The target is the bacterial molybdopterin synthase sulfur carrier subunit.

Target sequence: MATIRIPSTMRTLTRNQADVVIPGATVREVLANLDASYPGIGSKLLDERGAVRRYVNVFLNEDDIRALSELDTPVQDSDRLTLIPAMAGG

Starting minibinder sequence: SRRLALKRIFRRIKRFMDSDDGRRRYERILRLLDAGEYGRALFIFATYIDDLHARLEADPNASRADIDRTLILFEVNNAVYEILRAQ

The predicted pose of the binder on its target:
């Protein structure tokens, strides 16, 4: 189980919850289970190939998973994921 | 250098981080940049922006200037991210 901080721009998809607890042993599994629990959120985080979208940041604790093993990064029960999506516009 | 480029960016937007919490995070970001911990500096900045955006969305009296400030900070975050992504 990991605690996931939901970004403010996506909280309507998680019933206005800022933090949710989701099972999974890897970041990939946690994000898949997050989408299963809150349909629609996965498409905002992952592209059609299943990779993390450009400008979306996924942090395991305080580390960007791109500096770890990306979606294969192991997740422990005390871990926190922080999702920071790209903002539209610019 | 990457460190100097990032410090220049953060100095230009310092005025957007002028609350007590904003100043503390700004100073932590600069220390992390000096230490070469760029990913963690990005984490502090990104979560600050998200916290600010959440507060403004919950405030029915939020001004247009407050909203514009948040959008500027998100654009800066994207630019910081691109600098860190380039290898």
């Amino acid at each position: 189980m990991a605690t996931i901080r939901i970004p403010s721009t996506m909280r309507t998809l998680t019933r206005n919850q800022a933090d949710v607890v989701i099972p999974g042993a890897t970041v990939r599994e946690v994000l898949a289970n997050l989408d299963a629990s809150y349909p629609g959120i996965g498409s905002k985080l992952l592209d059609e190939r299943g990779a993390v979208r450009r400008y979306v940041n996924v942090f395991l604790n305080e580390d960007d998973i791109r500096a770890l093993s990306e979606l294969d990064t192991p997740v422990q029960d005390s871990d926190r994921l922080t999702l920071i999506p790209a903002m539209a516009g610019g | 250098s990457r460190r100097l480029a990032l410090k220049r960016i953060f100095r230009r937007i310092k005025r957007f981080m002028d609350s007590d919490d904003g100043r503390r995070r700004y100073e932590r970001i600069l220390r992390l940049l000096d230490a070469g911990e760029y990913g963690r500096a990005l984490f502090i900045f990104a979560t600050y922006i998200d916290d600010l955006h959440a507060r403004l969305e919950a405030d029915p009296n939020a001004s247009r200037a407050d909203i514009d400030r948040t959008l500027i900070l998100f654009e800066v975050n994207n630019a910081v991210y691109e600098i860190l992504r380039a290898q």

All structures and binding outcomes here are computed predictions that still need testing by experiment.

## Round 1

The variant with aspartate 50 to tyrosine and histidine 53 to leucine looks, in prediction, like a far worse binder than the starting design, which remains the running best. On binder helix 4, Asp50 forms salt bridges with target Arg5 and Arg11, and both original residues hydrogen-bond to target Ser8. The variant cannot be placed reliably, plausibly because this polar network is gone.

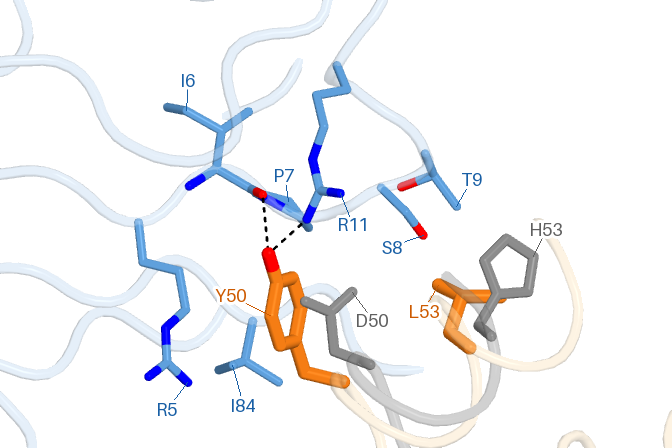
Aspartate 50 to tyrosine and histidine 53 to leucine, with old side chains gray, new ones orange, and target residues including Arg5, Ser8 and Arg11 blue. Throughout, dashed lines are the polar contacts of just the one model drawn; the discussion ignores those that don't recur across predictions.

## Round 2

The short version for methionine 17 to arginine: better predicted binding, so the change is kept. Neither side chain at this helix 2 position holds a contact with the target. Binder His53 now packs against target Ser8 and Thr9, but the contacts do not explain the link.

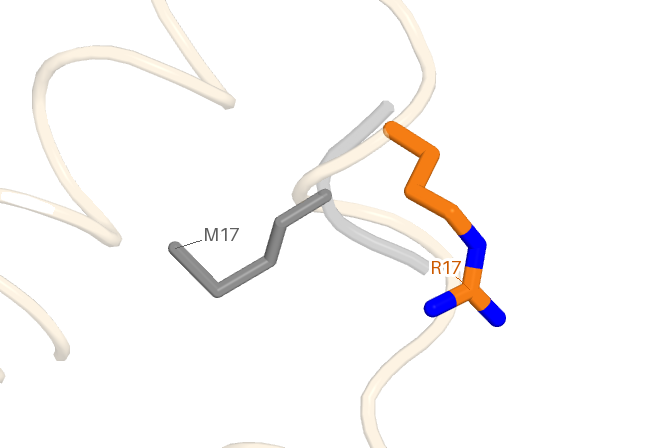
Methionine 17 to arginine, with no target residue near enough to draw.

## Round 3

Changing arginine 40 to lysine and glutamate 82 to isoleucine appears detrimental to modelled binding, and both are dropped. Binder Lys40 keeps the salt bridge to target Asp63 but loses packing against target Glu62. On helix 5, Ile82 still rests against target Tyr55 but can neither hydrogen-bond to it nor pair with target Arg54. Either change could be responsible.

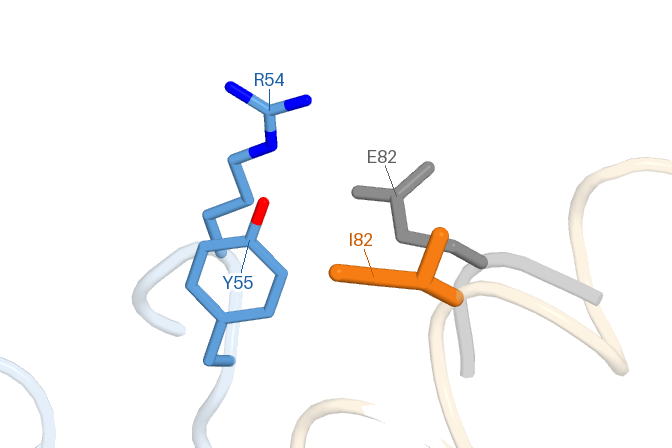
Glutamate 82 to isoleucine beside target Arg54 and Tyr55.

## Round 4

Compared with the running best, the binder carrying phenylalanine 43 to tyrosine, aspartate 50 to proline and glutamate 82 to aspartate shows a large loss of predicted affinity and is discarded. No dependable bound structure emerges. Binder Pro50 is the likeliest cause, since it removes the charge facing target Arg5 and Arg11 and may distort helix 4.

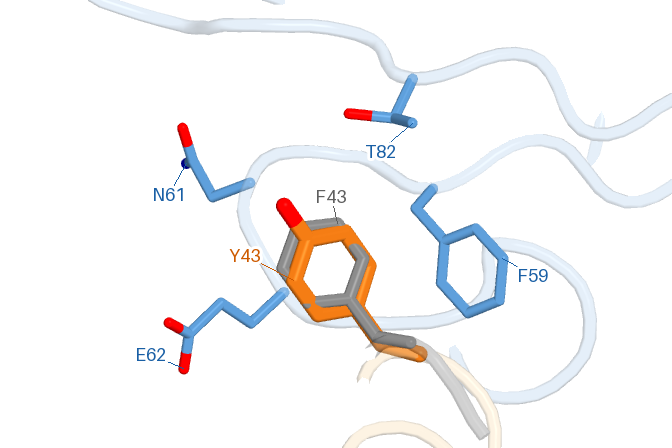
Phenylalanine 43 to tyrosine near target Phe59, Glu62 and Thr82.

## Round 5

Once asparagine 78 to glycine is in the sequence, affinity is expected to be about unchanged, and the running best stands. Binder positions 78, 81 and 82 on helix 5 all let go of target Tyr55, and Gly78 only grazes target Ala86. Binder Asp50 gains packing against target Ile84. The Tyr55 contacts seem replaceable.

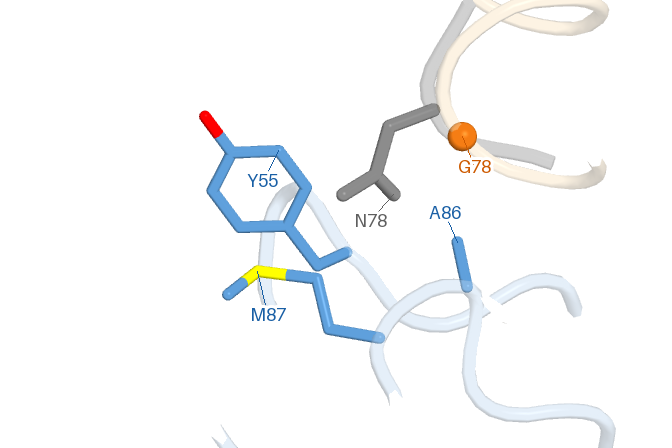
Asparagine 78 to glycine near target Tyr55, Ala86 and Met87.

## Round 6

The tyrosine 81 to threonine variant is predicted to bind about as well as the running best and is not adopted. Binder Tyr81 lies against target Tyr55 and Arg66 and hydrogen-bonds to the latter, while the shorter threonine just brushes target Asn57. The ring apparently adds little overall.

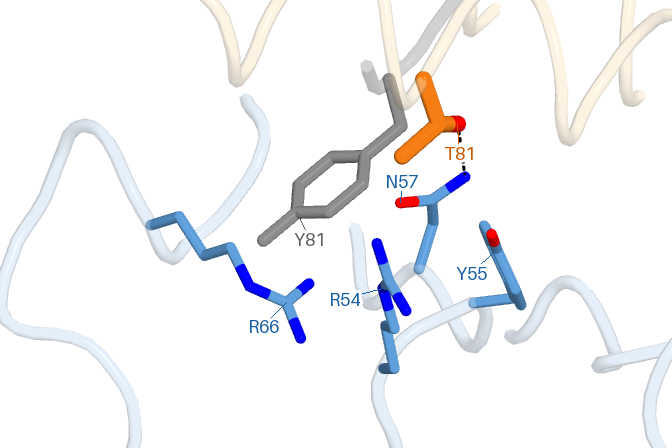
Tyrosine 81 to threonine among target Tyr55, Asn57 and Arg66.

## Round 7

The short version for glycine 39 to aspartate with asparagine 78 to glutamine: worse predicted binding, so neither stays. Binder Asp39, on helix 4, brings a negative charge near target Asp64, which may repel it. Binder Gln78 reaches target Ala86 as well as Tyr55, while binder Tyr81 and Glu82 lose their packing against that tyrosine. The two effects cannot be separated.

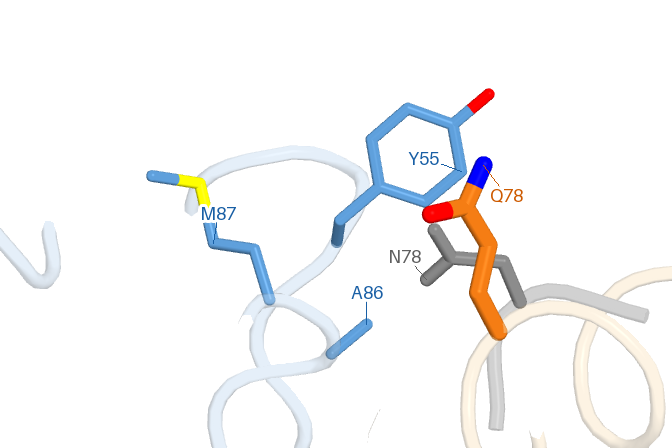
Asparagine 78 to glutamine near target Tyr55, Ala86 and Met87.

## Round 8

Glutamate 27 to arginine appears inconsequential for computed binding and is left out. Neither residue at this helix 3 position engages the target consistently, which probably explains why reversing the charge is tolerated.

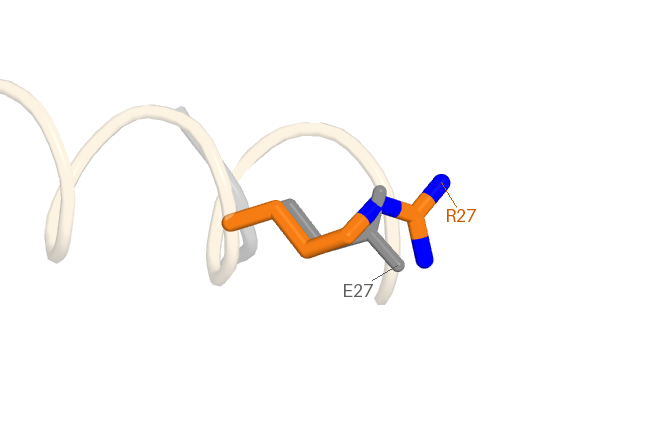
Glutamate 27 to arginine, with no target residue within drawing range.

## Round 9

Against the running best, the binder carrying phenylalanine 43 to glutamate, phenylalanine 74 to tryptophan and glutamate 75 to leucine shows a steep loss of predicted affinity and is set aside. Beforehand, binder Phe43 packs against target Phe59, Glu62 and Thr82, while binder Phe74 and, faintly, Glu75 touch target Met87. The variant has no trustworthy placement. A carboxylate facing target Glu62 is a plausible cause, though not an isolated one.

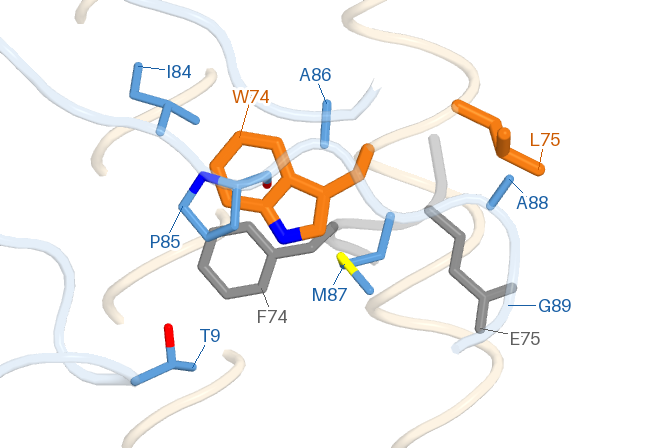
Phenylalanine 74 to tryptophan and glutamate 75 to leucine beside target Thr9 and Ile84 through Gly89.

## Round 10

Once leucine 4 to arginine and asparagine 77 to isoleucine are in the sequence, affinity is predicted to be higher, and both carry forward. Binder Arg4, on helix 1, makes no lasting target contact. On helix 5, Asn77 only skims target Asn57 and Ile84, whereas Ile77 packs against target Ala86. A nonpolar side chain plausibly suits this patch, though neither change is tested alone. Binder Tyr81 and Glu82 release target Tyr55.

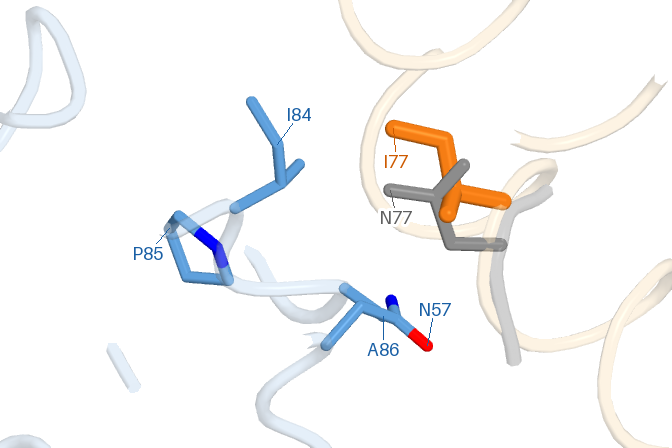
Asparagine 77 to isoleucine near target Asn57, Ile84 and Ala86.

## Round 11

The variant with phenylalanine 43 to arginine, threonine 47 to glutamine and asparagine 78 to leucine is modelled as a far worse binder than the running best and is rejected. Binder Arg43 gains a hydrogen bond to the backbone of target Asn61 but loses packing against target Thr82. Binder Gln47 and Asp50 lose close packing with target Arg5, while Leu78 keeps its predecessor's partners. The damage seems to lie along helix 4.

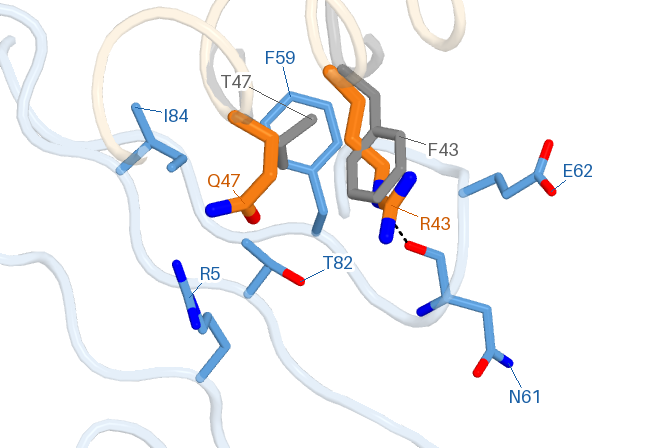
Phenylalanine 43 to arginine and threonine 47 to glutamine near target Arg5, Phe59, Asn61 and Thr82.

## Round 12

The short version for leucine 42 to proline: much worse predicted binding, so leucine stays. Binder Leu42 leans on Phe59 in a target strand, and proline loses that contact. Lacking a backbone amide hydrogen, proline may also bend helix 4, which would fit the packing lost at binder Asp50, His53 and Ile77.

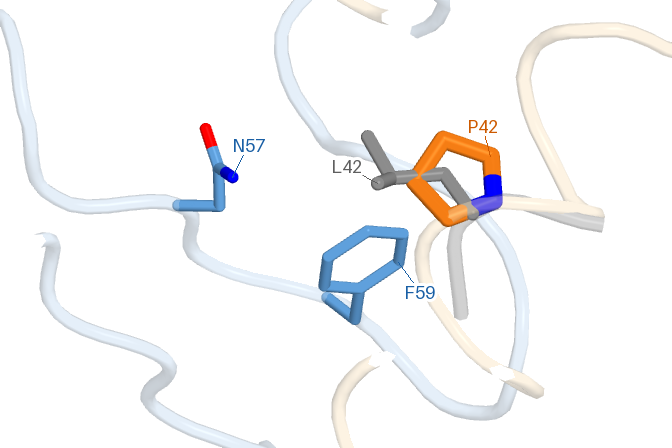
Leucine 42 to proline beside target Asn57 and Phe59.

## Round 13

Phenylalanine 43 to valine appears strongly detrimental to predicted binding and is not kept. The binder's ring spans target Phe59, Glu62 and Thr82, but valine reaches only Phe59. This lone change suggests that the site needs a broad side chain, and valine's weaker preference for helices may add to the cost.

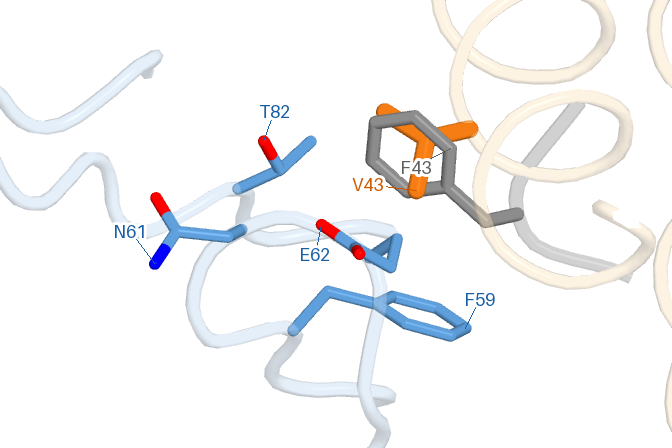
Phenylalanine 43 to valine facing target Phe59, Glu62 and Thr82.

## Round 14

Compared with the running best, the binder carrying asparagine 78 to glycine and tyrosine 81 to threonine shows a gain in predicted affinity and takes its place. Position 78 loosens its hold on target Tyr55 and Ala86, and position 81 switches its hydrogen bond from target Arg66 to Asn57. Binder Phe74 gains a backbone-to-backbone hydrogen bond with target Met87, and binder Arg85 bonds to the backbone of target Arg54.

Each change alone is neutral in rounds 5 and 6. Shrinking both may let helix 5 settle closer, although the binder now also carries Arg4 and Ile77.

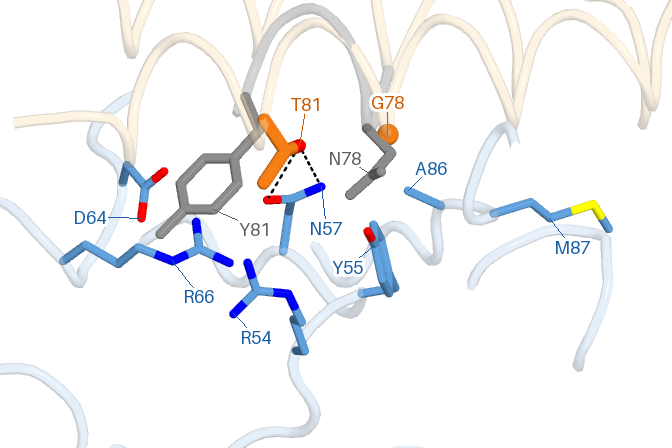
Tyrosine 81 to threonine and asparagine 78 to glycine near target Tyr55, Asn57, Arg66 and Met87.

## Round 15

With arginine 40 to lysine and phenylalanine 43 to tyrosine in place, computed affinity is essentially unchanged, and the running best holds. Binder Lys40 preserves the contacts with target Glu62 and Asp63, and Tyr43 covers the same target residues as phenylalanine. Keeping the charge and the ring seems sufficient, which argues against Tyr43 as the cause in round 4.

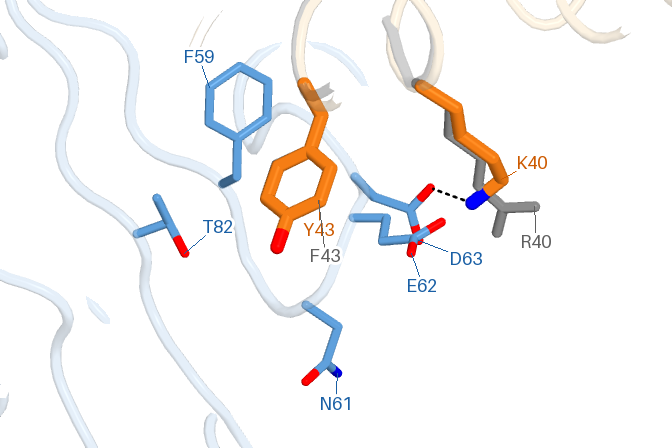
Phenylalanine 43 to tyrosine and arginine 40 to lysine near target Phe59, Glu62, Asp63 and Thr82.

## Round 16

The leucine 42 to tyrosine variant looks, by prediction, like a far worse binder than the running best and is dropped. Binder Tyr42 retains target Phe59, adds packing against Asn57 and Ile84, and hydrogen-bonds to Asn57. However, binder Asp50 loses packing against target Arg5 and Ile84. Despite its extra contacts, the bulky ring may wedge helix 4 out of position.

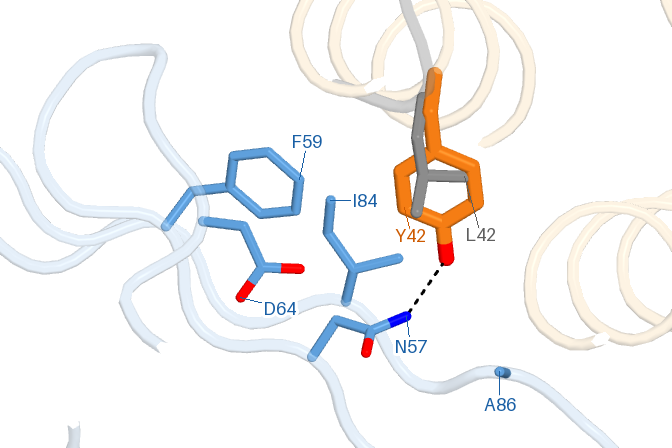
Leucine 42 to tyrosine among target Asn57, Phe59 and Ile84.

## Round 17

The short version for glutamate 75 to phenylalanine: no real change in expected binding, so it is passed over. Binder Glu75 lies against target Met87, and the ring extends that contact to Ala88 and Gly89. This terminal target loop may be too flexible to reward more side-chain packing.

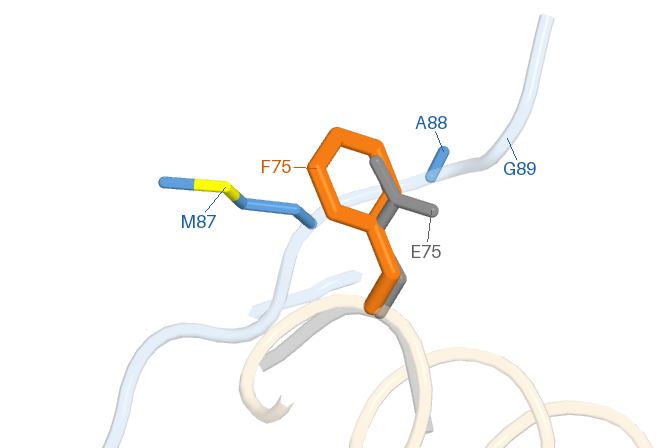
Glutamate 75 to phenylalanine beside target Met87, Ala88 and Gly89.

## Round 18

Changing aspartate 50 to leucine and threonine 81 to serine appears highly detrimental to modelled binding, and neither is retained. Binder Ser81 keeps the hydrogen bond to target Asn57. Binder Leu50 still packs against target Arg5, Pro7 and Ile84, but forfeits the salt bridges to Arg5 and Arg11 and the hydrogen bonds to Ser8. The missing carboxylate is the probable cause, consistent with rounds 1 and 4.

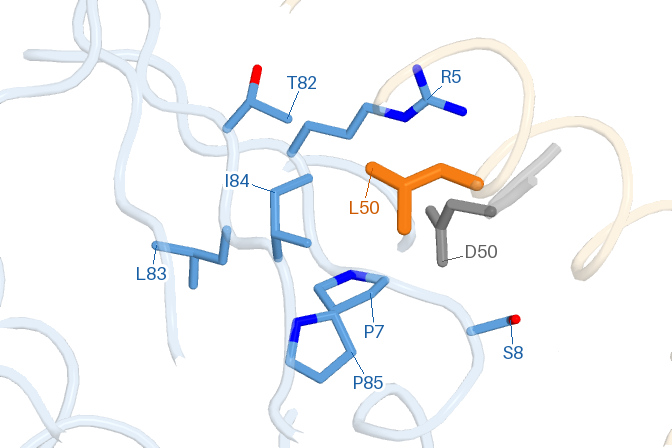
Aspartate 50 to leucine near target Arg5, Pro7, Ser8 and Ile84.

## Round 19

Relative to the running best, the binder carrying tyrosine 38 to aspartate, leucine 42 to glutamine and glutamate 75 to glycine shows a gain in predicted affinity, and all three are kept. Binder position 38 has no stable target contact before or after, and Gln42 packs against target Phe59 as leucine does. Binder Gly75 and Phe74 give up packing against target Met87, while binder Leu71 gains packing and a backbone hydrogen bond with target Gly89. Glycine may make room for the target's tail, though its share of the gain is unknown.

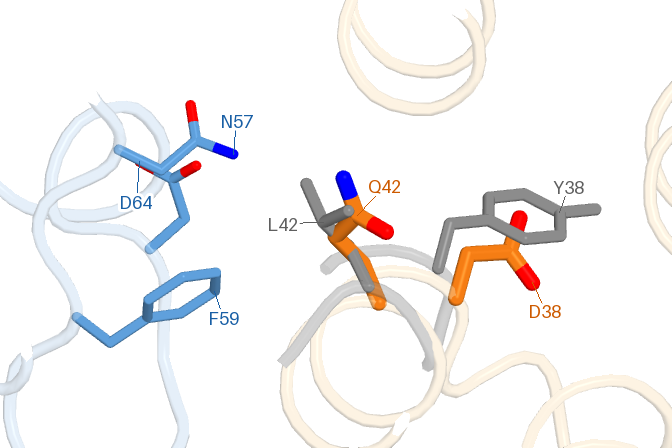
Leucine 42 to glutamine and tyrosine 38 to aspartate with target Asn57, Phe59 and Asp64.

## The overall best design

The round 19 design is predicted to bind far better than the start, with a confidently modelled interface. It carries the new residues Arg4, Arg17, Asp38, Gln42, Gly75, Ile77, Gly78 and Thr81.

Final sequence: SRRRALKRIFRRIKRFRDSDDGRRRYERILRLLDAGEDGRAQFIFATYIDDLHARLEADPNASRADIDRTLILFGVIGAVTEILRAQ

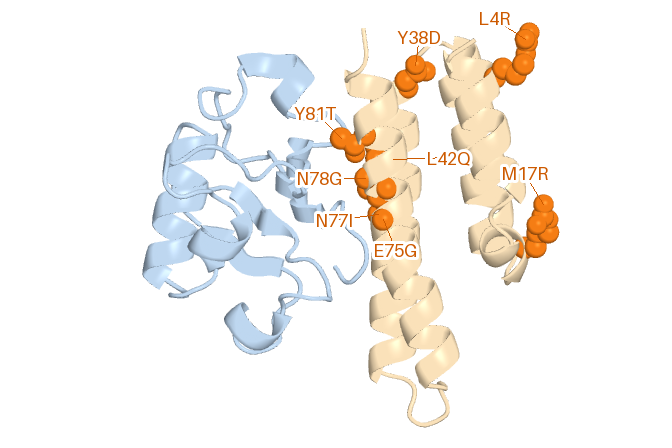
The final complex, with the target pale blue, the binder pale orange and side chains that differ from the start as orange spheres.

On binder helix 4, the predictions favor aspartate at 50, facing target Arg5, Ser8 and Arg11, with binder Asp51 and His53 alongside. Every variant replacing Asp50 fares far worse, though each includes other changes. They also favor an aromatic ring at 43 and a medium-sized leucine or glutamine at 42, both against target Phe59. Positive side chains at binder positions 28 and 40 complement target Glu62 and Asp63.

On helix 5, the favored design has nonpolar Phe74 and Ile77 against target Ile84 and its neighbors, and Glu82 paired with target Arg54. Small residues at 75, 78 and 81 are favored in the combinations tried, perhaps because they let the binder reach the target's backbone.

The predictions argue against removing the charge at 50, putting proline in helix 4, shrinking 43 to valine or crowding 42 with tyrosine.